Client: The target is a putative glyceraldehyde-3-phosphate dehydrogenase from Pseudomonadota.

Target sequence: MSKTPVIVCTAHRGVVFGDTKNPKKNPIKLKNARMCLYWPSEIGGVFGLGDVGPNADTKISATLSKIELRDVTAVFAVSSEAVKAWKKAPVQGRS

Starting minibinder: ETFHERLKRVLFEILEELGYSKERAMRGAELFLAFYDENEDEDSVSEEEIRKIASEMIRRAMNQ

Modelled complex:
């Protein structure tokens, strides 16, 4: 019922933020998903993306309403601060 | 110290070795294990085995 914000890492360097009803499921279904396409070094990789979220120099994809990820290598919790940053991040190419 | 606590400590140590600050490494370990199942009997797992497990978890997550 309730959805949990997560970051999902996949084989071949996928890093995807989204909402899931079951963070332990593999394959995992995410709603309103956004992929990190590039992060600057000060972000601290996936760990910073989960802790504080993307900054202005982080390139984030457009929102996908649904996605299923099959080759899950890790699932991270996302802080409330980071969730806000992910949701407000502009789409790659800066608007 | 439970297996979860041991795994978290070792994850923290590896993240520090990778150059993360103490605060980021601790937060990273916590976020990493938020959904980890600890339903196995792990009392016999050595520190060497825990370090191998933690290293593999980080490698798979970072798969860079």
């Amino acid at each position: 019922m309730s959805k949990t914000p997560v970051i999902v890492c996949t084989a071949h360097r996928g890093v995807v933020f989204g909402d899931t009803k079951n963070p332990k499921k593999n394959p995992i279904k995410l709603k309103n998903a956004r992929m990190c396409l590039y992060w600057p070094s000060e972000i601290g990789g996936v760990f910073g993306l989960g802790d504080v979220g993307p900054n202005a120099d982080t390139k984030i994809s457009a929102t996908l309403s649904k996605i299923e990820l099959r080759d899950v290598t890790a699932v991270f919790a996302v802080s409330s601060e980071a969730v806000k940053a992910w949701k407000k991040a502009p789409v790659q190419g800066r608007s | 110290e439970t297996f979860h606590e041991r795994l978290k400590r070792v994850l923290f140590e590896i993240l520090e070795e990778l150059g993360y600050s103490k605060e980021r490494a601790m937060r990273g370990a916590e976020l990493f294990l938020a959904f980890y199942d600890e339903n196995e009997d792990e009392d016999s797992v050595s520190e060497e085995e825990i370090r191998k497990i933690a290293s593999e978890m980080i490698r798979r997550a970072m798969n860079q």

Consultant: Every structure and outcome here is a computed prediction, presumably a reasonable guess, rather than a measurement.

Client: What does the first step, R24N in the binder's second helix, do?

Consultant: The modelled interface deteriorates sharply. Arg24 forms a salt bridge with target Asp51, hydrogen-bonds to the Ile43 backbone and lies against Phe47 and Gly48. Short, neutral asparagine probably cannot replace those links, and the variant has no reliable placement.

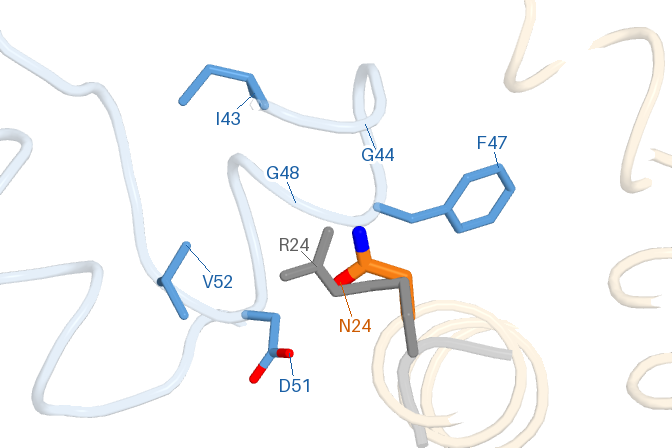
R24N overlaid on the earlier pose, with the old side chain gray, the new one orange and target residues, including Ile43, Phe47 and Asp51, blue. Dashes in these pictures mark polar contacts in a single prediction; the discussion ignores those that don't recur across predictions.

Client: And the loop swaps Y20F and N63Q?

Consultant: They rank worse, leaving the pose uncertain. Phenylalanine lacks the hydroxyl that Tyr20 can offer the target's Gly44 backbone, while Asn63 only grazes the target. Either swap could be responsible.

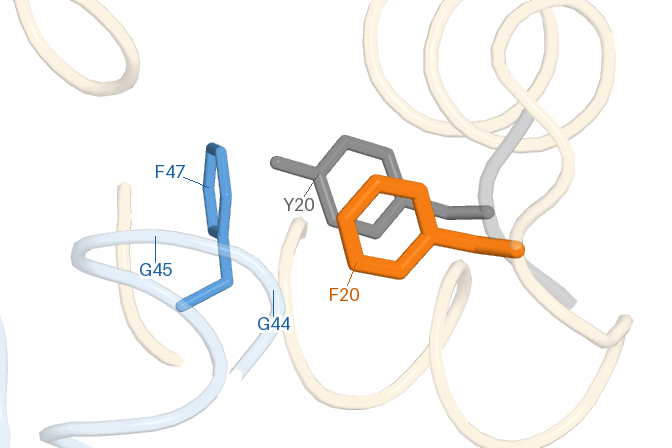
Y20F beside target Gly44 and Phe47.

Client: What about Y20F with L31H?

Consultant: The modelled interface improves, making this the baseline. Phe20 still rests on target Gly44 and Phe47, without the hydrogen bond. His31, in helix 2, keeps the backbone bond to target Ala77 and may suit neighboring Asp51 better than leucine does. Binder Ala61 gains a backbone bond to target Val46, while Arg60 loses one to target Thr73.

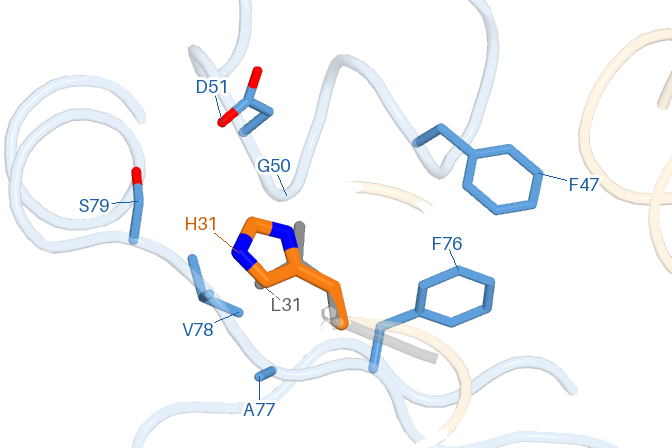
L31H near target Asp51 and Ala77.

Client: How about H31E and M62L?

Consultant: The calculation strongly disfavors them and finds no dependable pose. Glutamate may repel target Asp51, but the helix 3 methionine lying on target Gly44 and Phe47 changes too.

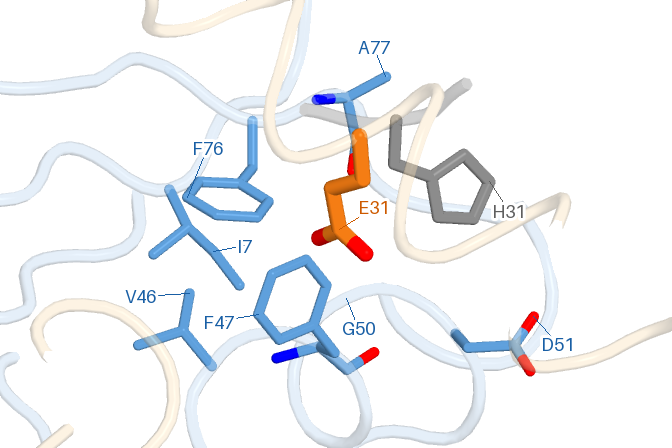
H31E overlaid on the earlier pose, near target Asp51 and Ala77.

Client: H31R with V45L?

Consultant: The ranking hardly moves. Arg31 adds a salt bridge to target Asp51, while binder Arg27 stops packing against that residue. Loop position 45 makes no lasting target contact either way.

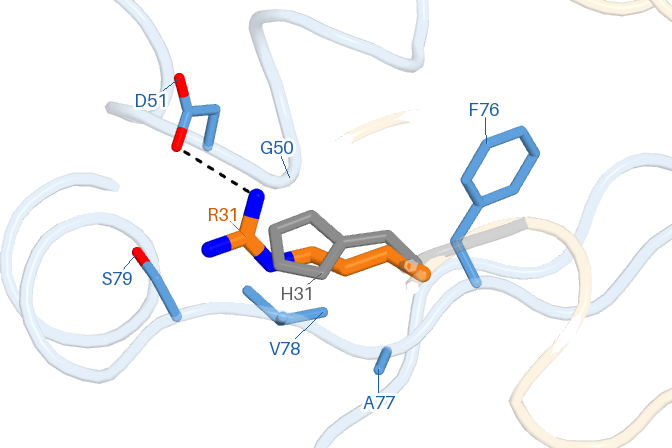
H31R beside target Asp51 and Ala77.

Client: And H31R alone?

Consultant: Again about level, so His31 stays. The same exchange occurs, suggesting that the two binder arginines compete for target Asp51.

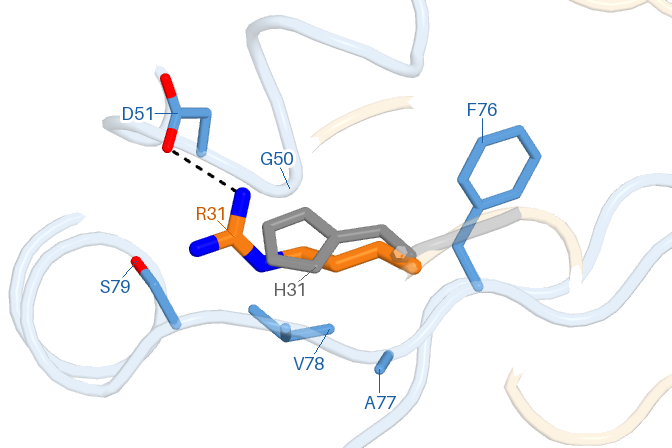
H31R with target Gly50, Asp51 and Ala77.

Client: What happens with R24F, R27L, A34V and F35V?

Consultant: That step ranks far worse, with no trustworthy placement. Both salt-bridge partners of target Asp51 disappear. Binder Phe35, a loop residue covering target Val6, Pro23, Val75 and Phe76, also shrinks, while Ala34 only skims target Ala77. The effects cannot be separated.

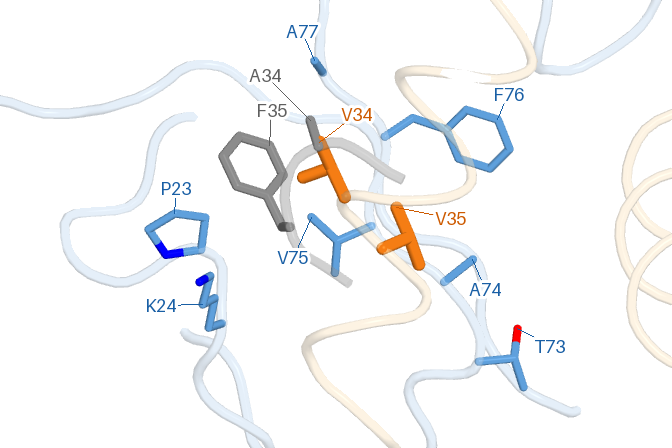
F35V and A34V overlaid on the earlier pose, near target Pro23, Val75 and Ala77.

Client: How do K22E, F32L, F35Y and E42R fare?

Consultant: The modelled interface deteriorates. Leu32 keeps target Phe76 but loses Ala74, and Tyr35 loses target Thr4. Binder Arg24 gains contacts, whereas Ile58 and Ala61 leave target Phe47 and the bond to Val46 goes. Neither charge reversal sits at a steady contact.

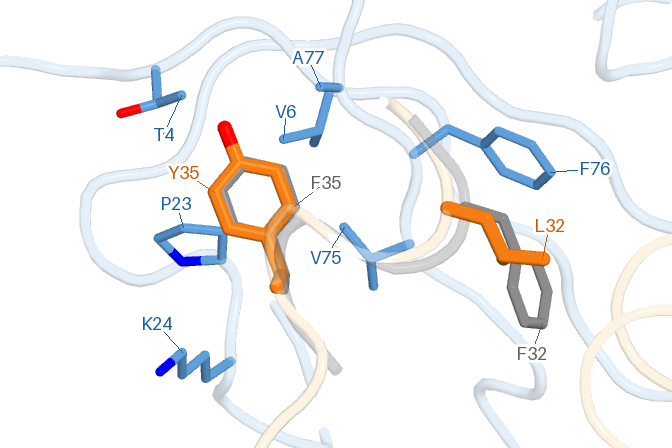
F35Y and F32L near target Val6, Pro23 and Phe76.

Client: What about F32L by itself?

Consultant: It ranks better and joins the baseline. This helix 2 leucine touches target Phe47 and Phe76 instead of Ala74 and Phe76. Binder Arg24 regains its bond to target Ile43 and its packing on Phe47. The smaller side chain may let the helix settle better, despite losses that include the bond to target Val46. The previous setback therefore seems to involve the accompanying swaps.

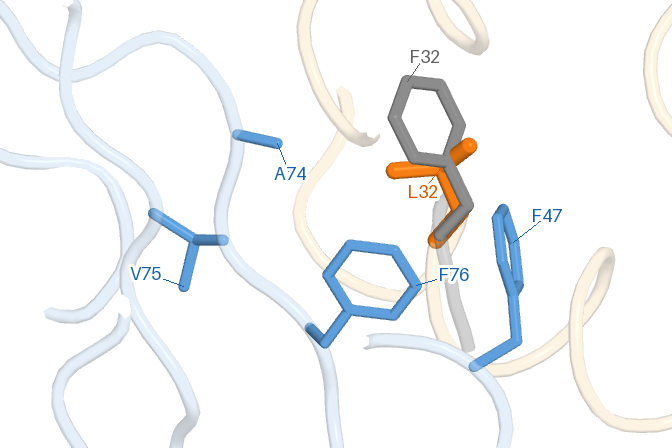
F32L beside target Phe47, Ala74 and Phe76.

Client: And R24M, H31R, F35D and M62I?

Consultant: They are heavily disfavored, and no convincing pose emerges. Losing Arg24's salt bridge and putting aspartate on Phe35's largely nonpolar patch are plausible causes, though Met62's fit on target Phe47 may also matter.

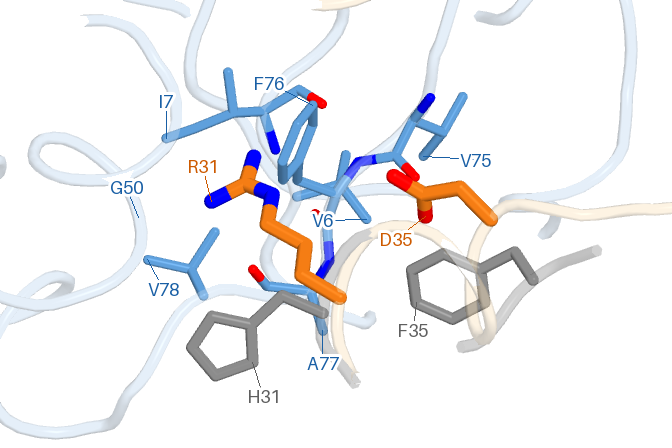
F35D and H31R overlaid on the earlier pose, near target Val6, Phe76 and Ala77.

Client: H31N with F35Y?

Consultant: Essentially a tie, so neither is kept. Asn31 preserves the bond to target Ala77, which needs only backbone atoms. Tyr35 covers much of the same patch, minus target Thr4 and Lys24.

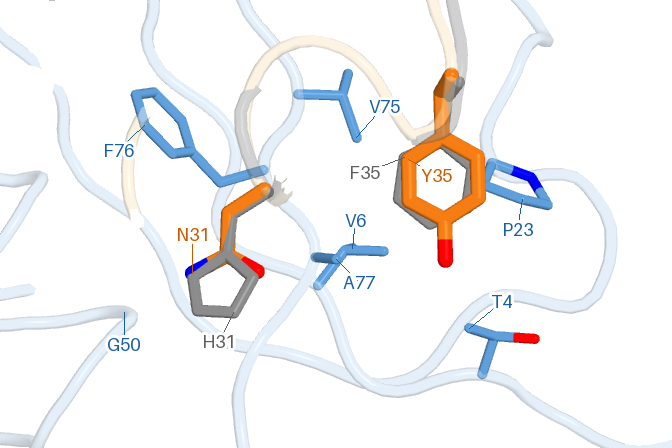
F35Y and H31N near target Val6, Pro23 and Ala77.

Client: What do D37Y and R60F do?

Consultant: The modelled interface deteriorates greatly, and the placement becomes doubtful. In the baseline, Arg60 in helix 3 hydrogen-bonds with target Val72 and Thr73, while loop residue Asp37 has no steady partner. That makes losing the arginine the likelier cause, though unproven.

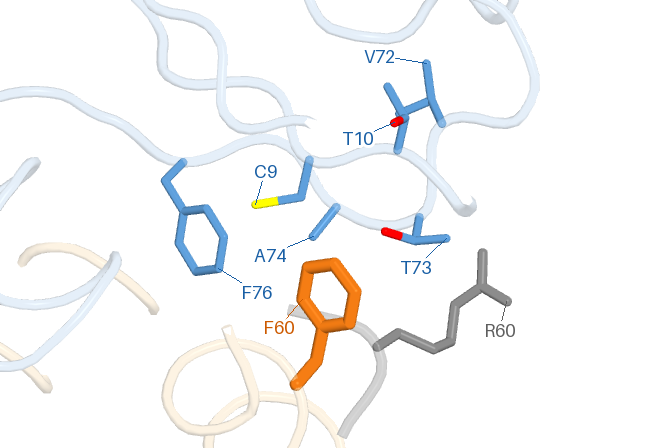
R60F beside target Val72 and Thr73.

Client: How about E1M, K8E, E16V and F35Y?

Consultant: The calculation favors them, and all four enter the baseline. Tyr35 retains target Pro23, Val75, Phe76 and Ala77 but loses Thr4, Val6 and Lys24. The others, at the N-terminus and in helix 1, have no persistent target contact. The contacts don't explain this gain.

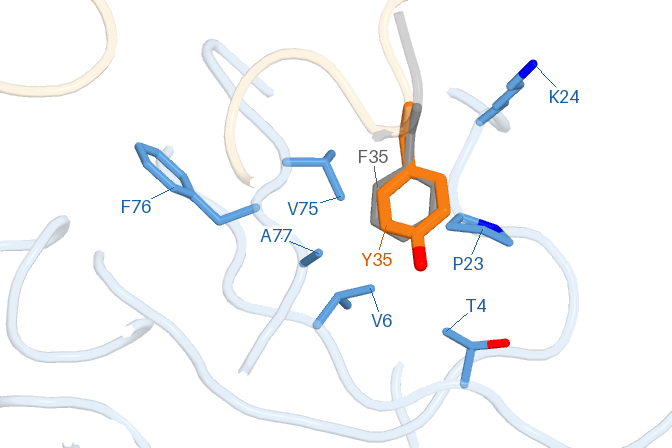
F35Y near target Pro23, Val75 and Phe76.

Client: And E48A?

Consultant: There is no real change, so Glu48 remains. Neither side chain engages the target from this helix 3 position.

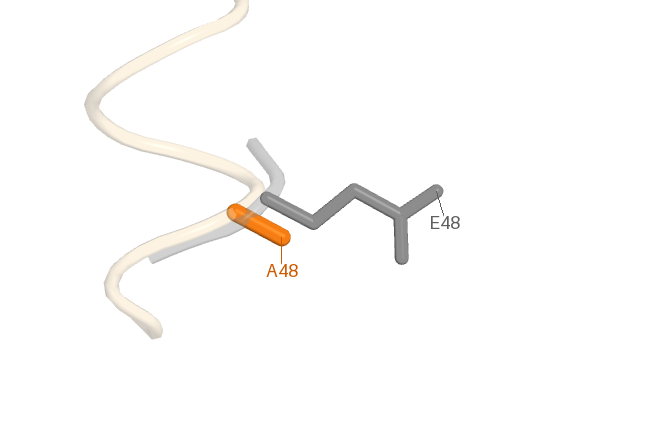
E48A, with no target residue close enough to draw.

Client: L11A with E47D?

Consultant: This pair ranks better and is carried forward. The positions lie in helices 1 and 3, without steady target contacts before or after. A shift in the binder's own packing is conceivable, but speculative.

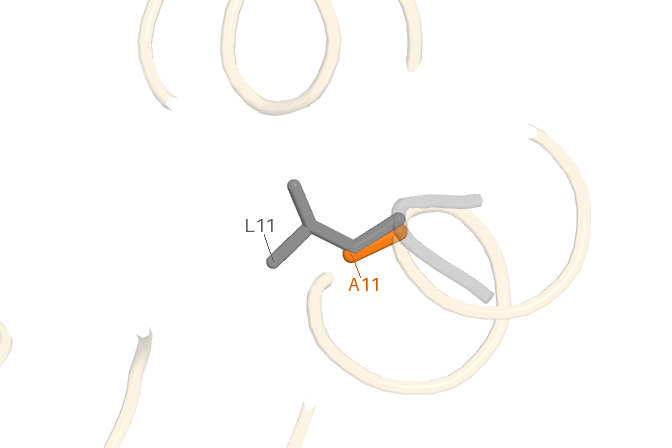
L11A, with no target residue within drawing range.

Client: What about D41K and D43A?

Consultant: They rank about the same, and the baseline stands. Both remove negative charge from a loop, at positions that stay off the interface.

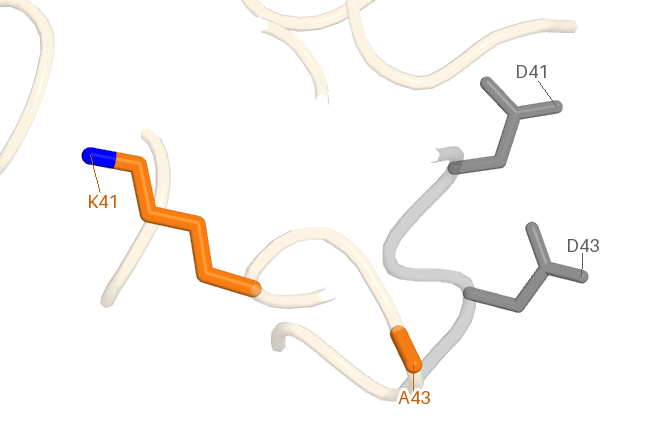
D41K and D43A, with the old binder overlaid on the new pose and no target residue nearby.

Client: How do L15M and Y36V turn out?

Consultant: They rank much worse, without a credible pose. Leu15 in helix 1 leans on target Phe47, and flexible methionine may fit less well. Loop residue Tyr36 merely brushes target Lys24 but could support the binder's fold, so the cause stays open.

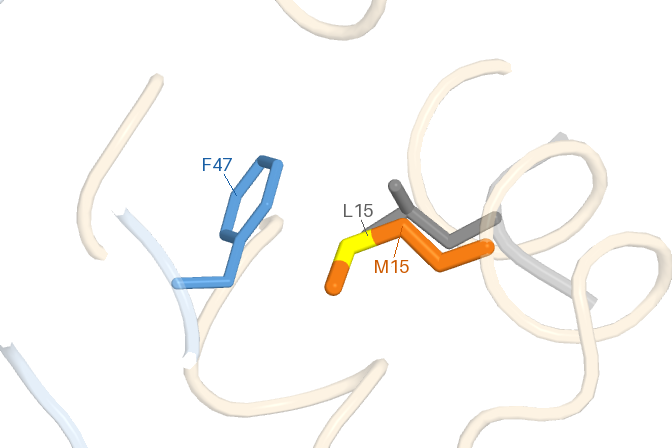
L15M beside target Phe47.

Client: And F20Y?

Consultant: The calculation has no clear preference, so Phe20 stays. Tyrosine keeps target Phe47 and restores the packing and hydrogen bond at Gly44, apparently to little benefit. This hints that L31H drove the earlier gain alongside Y20F, although the rest of the binder has since changed.

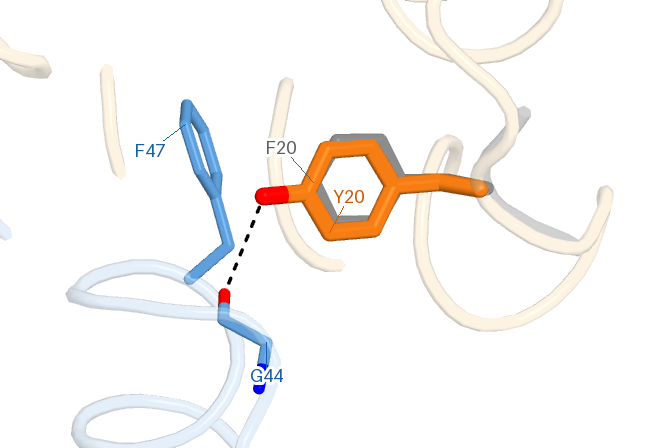
F20Y near target Gly44 and Phe47.

Client: Which design comes out best overall?

Consultant: The one carrying E1M, K8E, L11A, E16V, Y20F, L31H, F32L, F35Y and E47D. It ranks far better than the start, with a confidently predicted interface.

Its sequence: MTFHERLERVAFEILVELGFSKERAMRGAEHLLAYYDENEDEDSVSDEEIRKIASEMIRRAMNQ

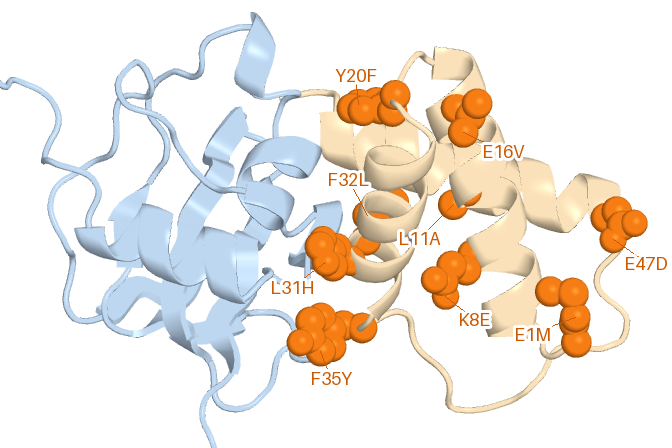
The final complex, with the target pale blue, the binder pale orange and side chains that differ from the start as orange spheres.

Client: So what does this target want from a binder?

Consultant: The predictions favor nonpolar side chains around target Phe47 and Phe76, supplied by binder Leu15, Phe20, Leu32, Ala61 and Met62. Leucine over phenylalanine at 32 is the one gain traced to a single swap. Position 35 suits an aromatic ring, phenylalanine or tyrosine, against target Pro23 and Val75.

They also favor binder Arg24 and Arg27 facing target Asp51, and Arg60 beside target Val72 and Thr73. Position 31 bonds to target Ala77 through its backbone and accepts histidine, arginine or asparagine. An extra salt bridge there, or a hydrogen bond from position 20, brings no clear predicted benefit.

Above all, avoid giving up Arg24. Acidic residues at 31 or 35, valine at 35 and replacements for Leu15, Arg27, Tyr36, Arg60 or Met62 also look risky, though that evidence comes only from combined swaps.